Designing a minibinder against an arthropod papain-family protein

A tyrosine juts from a short helix of the target, an arthropod peptidase C1A papain C-terminal domain-containing protein, and a 77-residue minibinder starts out resting against it. All structures and binding effects here are model predictions, and experiments might show otherwise.

Target sequence: MFLLQDGYCHVDNVTLVTTIKDWVDVTPNNEIALRLAIFKYGPVSVVIDASQKSFSFYSHGVYFEPNCKNKIYQMNHAVLVVGYGTFNGQRYWLVKNSWSNRWGNDGYVLMSSRDNNCGVENAPAYVLI

Starting binder: SSEEEEINEENSEKLLAEFRKALRKGKIKNLKEYKKYKKKLFAKYPLSKKYKKRALFLMKQFAKQRDPNMLSEEEQQ

That tyrosine is target Y73. The binder meets it with helix 1, while binder helix 3 runs from there across target N76, V47 and S45 toward W23. Every edit is to the binder, and each variant is built on, and compared with, the best design so far.

1. Binder E9 and L16 lie against target Y73, binder R54 against Q74, and binder F57 against N76 and H77. Are E9K, L16Y, R54K and F57I together cause for concern? Result: Yes, binding is predicted to worsen greatly. K9 and Y16 keep target Y73, but K54 only grazes it and I57 loses H77. Binder S12 and L58 also leave Y73. This thinner packing may outweigh new hydrogen bonds to the target backbone, though no single edit can be blamed.

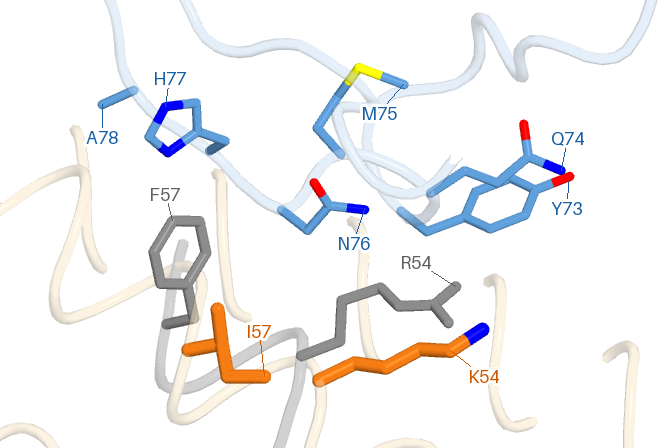
F57I and R54K near target Y73 through A78, with old side chains gray, new ones orange and target residues blue. Here and below, any dashes link polar atoms that lie close in one sampled model; only those that persist from model to model count as bonds in the text.

2. Binder Q65, in helix 3, packs against target S45 and hydrogen-bonds to its side chain and backbone. Does Q65R bring stronger predicted binding? Result: Yes, and the edit is kept. R65 retains the backbone bond to target S45, adds one to the backbone of A123 and packs against A125. Arginine's length and hydrogen-bond donors probably let it bridge these segments.

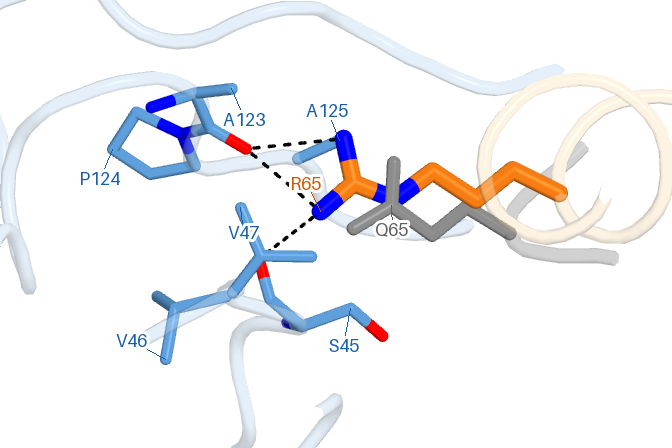
Q65R beside target S45, V46, V47, A123, P124 and A125.

3. Binder E13, in helix 1, rests on target Y73, while binder K21, S48 and S72 have no lasting target contact. What happens with E13K, K21A, S48D and S72T? Result: Predicted binding improves, and all four are carried forward. K13 still rests on Y73, and the other three stay clear of the target. Binder R54 gains a hydrogen bond to the Y73 backbone, and binder F57 gains target V47 and M75. Helix 3 may be better seated, but no one edit can take the credit.

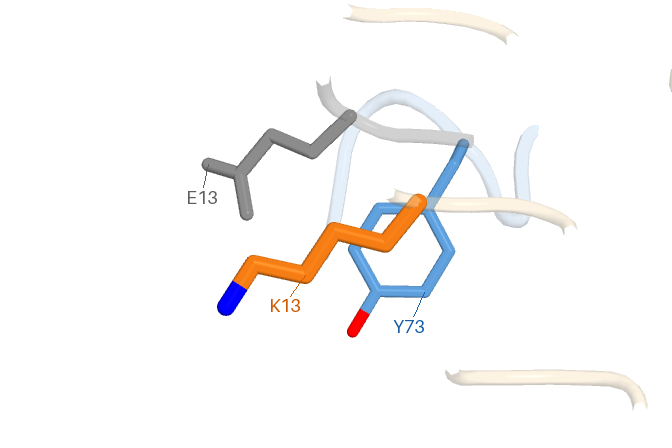
E13K beside target Y73.

4. Binder L58, in helix 3, packs against target Y73 and M75. Is L58V anything to worry about? Result: Yes, predicted binding falls sharply. V58 touches target I72 instead, and binder R54 trades its Y73 backbone bond for polar contacts with target D49, S51 and Q74. Valine is probably too short to fill leucine's place.

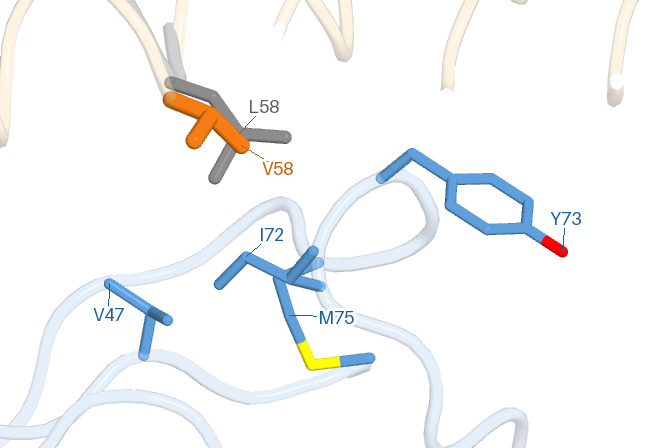
L58V among target V47, I72, Y73 and M75.

5. Binder L58 is still in place against target Y73 and M75. Does L58R strengthen binding in the model? Result: No, it is predicted to be far weaker, and the model cannot place the binder reliably. Putting a charge among these nonpolar side chains is a plausible cause.

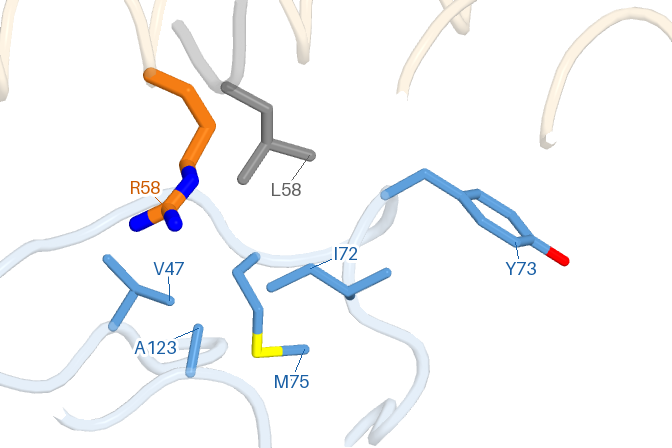
L58R with target V47, I72, Y73, M75 and A123.

6. Binder L16, in helix 1, now contacts target I72 and Y73. What happens when the binder carries L16F? Result: Binding is predicted to improve, and the edit joins the best design so far. F16 has the same partners, so its broad, flat ring presumably covers them more fully.

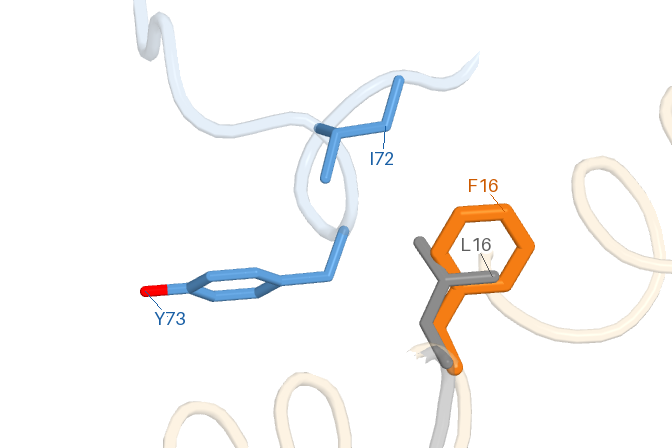
L16F beside target I72 and Y73.

7. Binder E5 and K64 brush target K69 and W23, respectively. Binder F57 covers target V47 and M75 through A78, and binder R65 meets W23, A125 and the A123 backbone. Should E5Q, F57Y, K64R and R65A worry us? Result: Yes, predicted binding is much worse, with no dependable pose. Alanine cannot make arginine's side-chain hydrogen bond, and tyrosine adds a hydroxyl at a closely packed position; either could contribute.

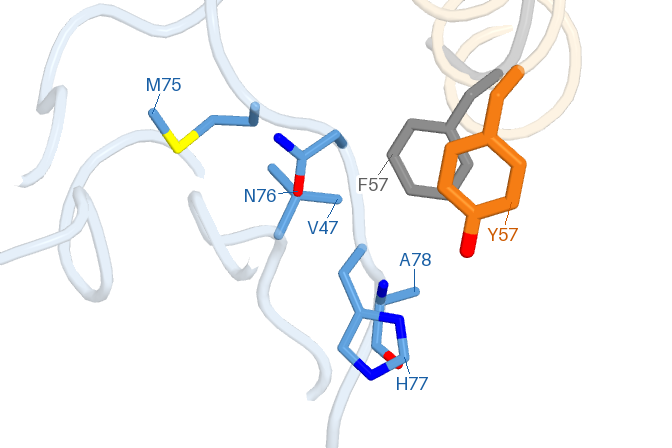
F57Y, laid onto the earlier design's pose, with target V47, M75, N76, H77 and A78.

8. Binder S12, in helix 1, only skims target Y73. Does S12A give stronger predicted binding? Result: No, it about matches the best design so far, and S12 stays. A12 skims Y73 too, suggesting that the serine hydroxyl contributes little.

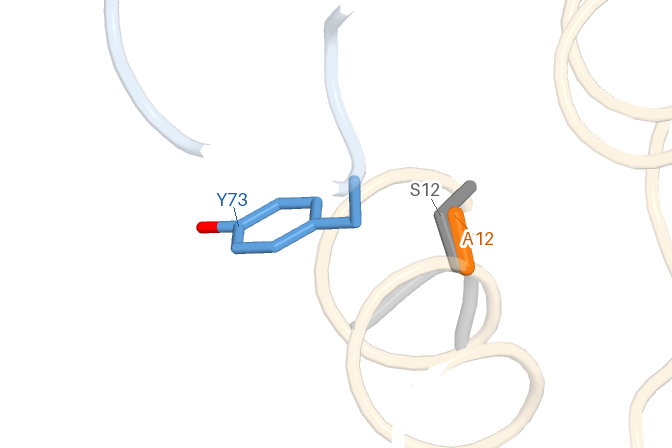
S12A near target Y73.

9. Binder E9 grazes target Y73 and Q74, and binder S12 grazes Y73. Binder R54 bonds to the Y73 backbone and lies along Q74, M75 and N76, while binder L58 packs against Y73 and M75. What follows from E9Q, S12I, R54I and L58F? Result: Predicted binding deteriorates badly, and the binder's placement becomes uncertain. Isoleucine cannot supply R54's hydrogen bond and phenylalanine may crowd position 58, but the effects cannot be separated.

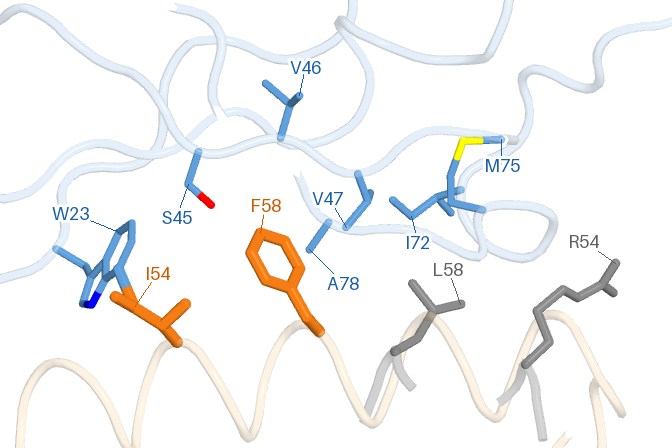
L58F and R54I with target W23, S45, V46, V47, I72, M75 and A78.

10. Binder K60 sits in helix 3 with no persistent target contact. Is K60R a concern? Result: No, it seems to leave predicted binding alone, and it is not adopted. R60 also stays off the target and keeps the positive charge, so little probably changes.

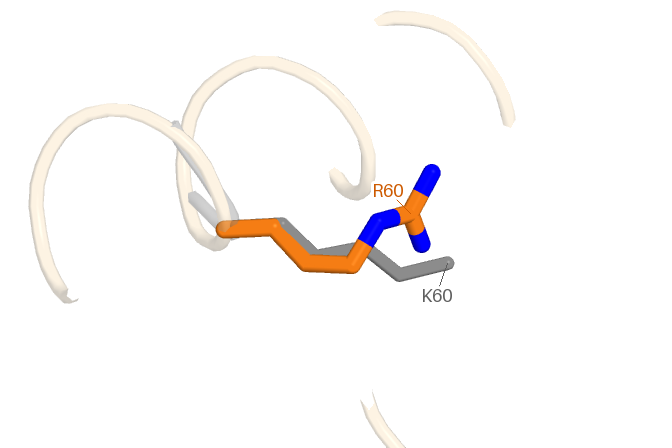
K60R, with no target residue near enough to draw.

11. Binder K13 rests on target Y73, and binder F16 on I72 and Y73. Binder R54 spans target Y73 through N76, and binder K64 brushes W23. Do K13I, F16W, R54N and K64F strengthen predicted binding? Result: No, it weakens greatly. I13 keeps target Y73 and F64 packs against W23, but W16 loses Y73, N54 has only a bond to the Q74 backbone, and binder L58 loses M75. The losses around the target helix may outweigh the gains.

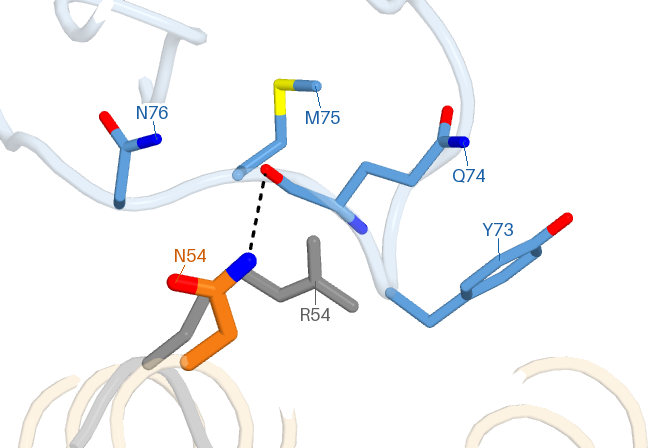
R54N beside target Y73, Q74, M75 and N76.

12. Binder K13, F16 and L58 surround target Y73, and binder R65 reaches W23, A123 and A125. What happens with K13G, F16L, L58N and R65L? Result: Binding is expected to be far poorer, and no reliable pose emerges. The variant undoes L16F, removes arginine's hydrogen-bond donors, makes position 58 polar and puts flexible glycine in a helix, any of which could hurt.

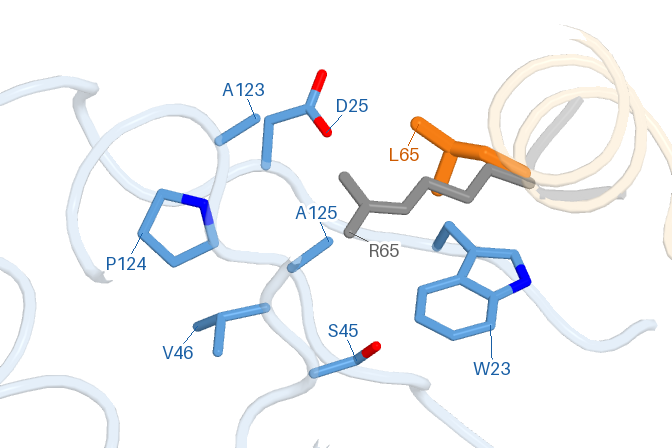
R65L, laid onto the earlier design's pose, near target W23, D25, S45, V46 and A123 through A125.

13. Binder S12 remains in light contact with target Y73. Is there reason to worry about S12I? Result: Yes, binding is predicted to worsen. I12 still only skims Y73, while binder F16 loses it. Since alanine is tolerated here, isoleucine's branched bulk probably disturbs the neighboring packing.

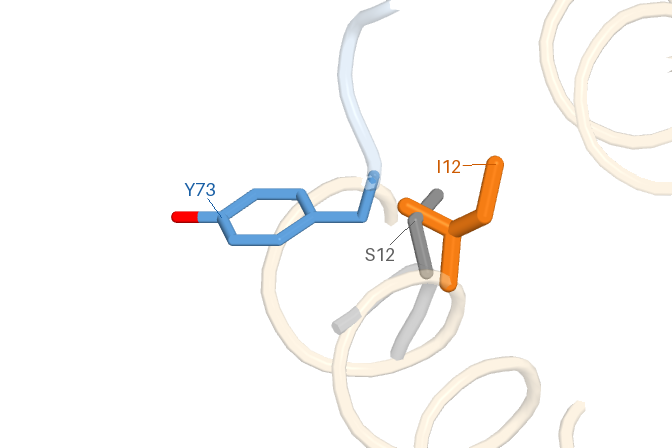
S12I near target Y73.

14. Binder L58 packs against target Y73 and M75. Does L58M make for stronger predicted binding? Result: No, it is much weaker. M58 shifts to target V47 and I72, binder R54 loses M75 and its Y73 backbone bond, and binder F62 leaves A123. A salt bridge from binder R20 to target D25 does not compensate. With valine and methionine both faring poorly, leucine's shape appears to matter as well as its nonpolar character.

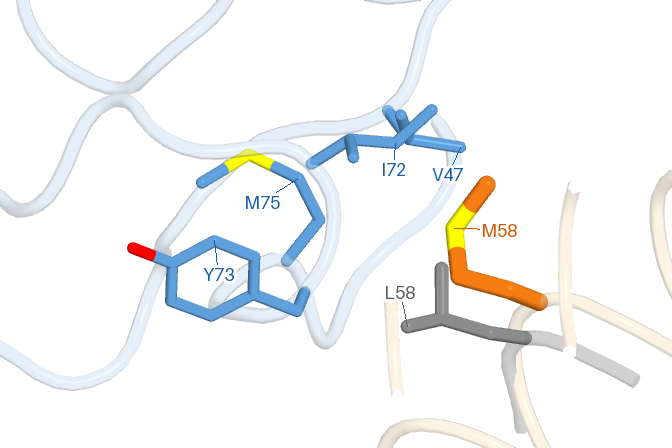
L58M among target V47, I72, Y73 and M75.

15. Binder E5 brushes target K69, binder K13 rests on Y73, and binder F16 covers I72 and Y73. Binder Y51, in helix 3, has no regular target contact. How does the binder fare with E5K, K13E, F16L and Y51P? Result: Predicted binding drops steeply. K5 and P51 stay off the target, while E13 and L16 touch only Y73. Binder R54 loses its backbone bond, and binder F57 loses target V47 and M75. Reversing two retained edits may contribute, as may proline's lack of a backbone hydrogen-bond donor in a helix.

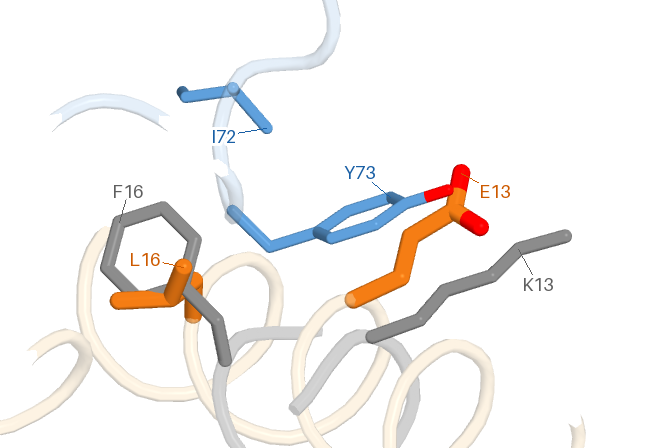
F16L and K13E beside target I72 and Y73.

16. Binder R54 hydrogen-bonds to the backbone of target Y73 and lies along Q74, M75 and N76. Should R54Y cause concern? Result: Yes, binding is predicted to suffer greatly. Y54 retains only target N76. A rigid ring apparently cannot follow this stretch and reach the backbone as arginine's long, flexible chain does.

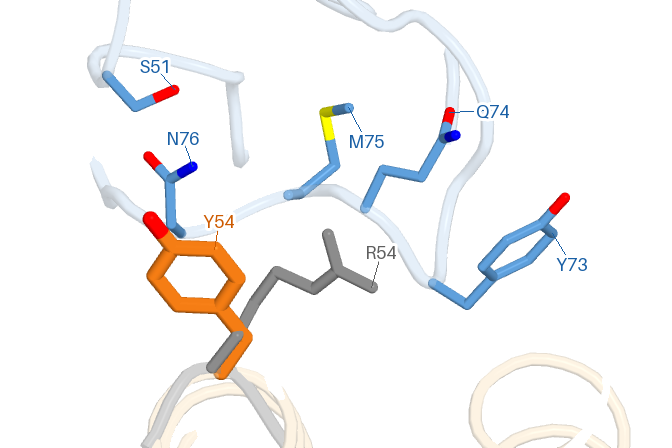
R54Y with target S51, Y73, Q74, M75 and N76.

17. Binder E9 and S12 graze target Y73, with E9 also grazing Q74. Binder F57 covers target V47 and M75 through A78, and binder F62 packs against I72 and A123. Do E9R, S12K, F57R and F62Y improve predicted binding? Result: No, it is far weaker, and the model finds no convincing placement. Charged and polar groups may suit the two phenylalanine sites poorly, though neither edit is tested alone.

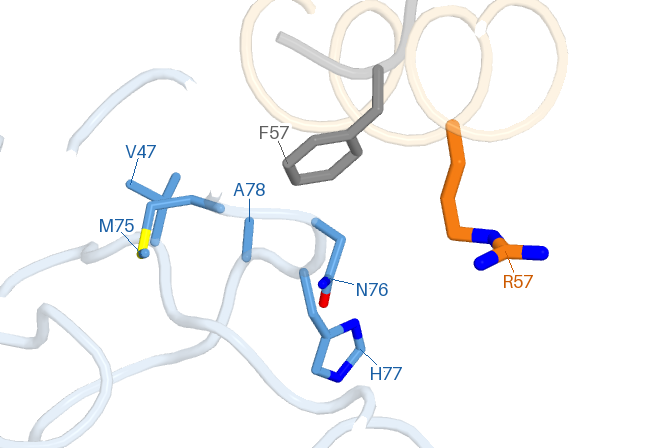
F57R with target V47, M75, N76, H77 and A78.

18. Binder S12 skims target Y73, and binder K13 rests on it. Binder R54 and R65 bond to the target backbone at Y73 and A123, respectively. What happens with S12L, K13L, R54H and R65W? Result: Predicted binding declines severely, leaving no trustworthy pose. Rings replacing both arginines may forfeit those bonds, and leucine may crowd position 12, but the causes remain entangled.

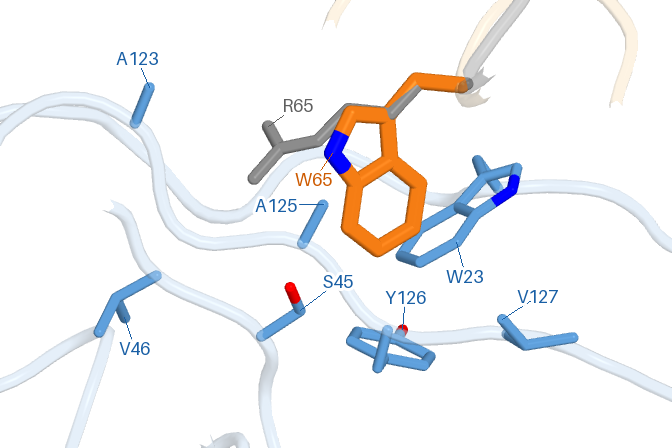
R65W, laid onto the earlier design's pose, near target W23, S45, V46, A123, A125, Y126 and V127.

The best design overall is variant 6, which carries E13K, L16F, K21A, S48D, Q65R and S72T. It is predicted to bind far better than the starting binder, and its interface is modelled with confidence.

Final binder: SSEEEEINEENSKKLFAEFRAALRKGKIKNLKEYKKYKKKLFAKYPLDKKYKKRALFLMKQFAKRRDPNMLTEEEQQ

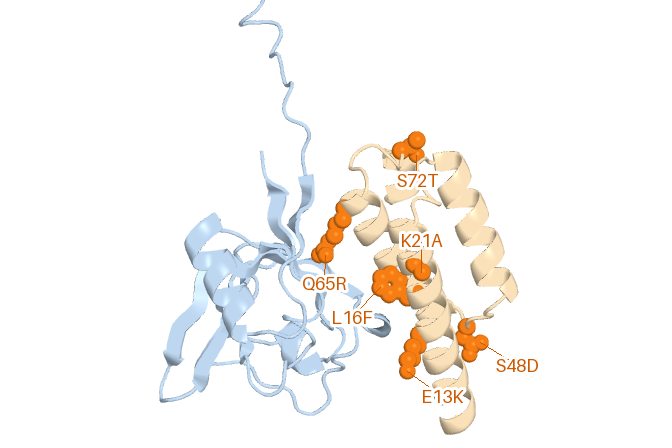
The final complex, with the target pale blue, the binder pale orange and side chains that differ from the start as orange spheres.

The predictions favor close nonpolar packing around target I72, Y73 and M75, with arginines reaching the target backbone. On binder helix 3, they favor leucine at 58 against target Y73 and M75, arginine at 54 for the Y73 backbone, and arginine at 65 for the A123 backbone. On helix 1, they favor phenylalanine at 16 over target I72 and Y73, and a small residue at 12. Binder K13 on target Y73, F57 across V47 and M75 through A78, and F62 on I72 and A123 complete the interface, though none is tested alone. The modelled outcomes argue against a shorter, longer or charged side chain at 58, tyrosine at 54 and branched bulk at 12, and against trading packing at the target helix for polar contacts elsewhere.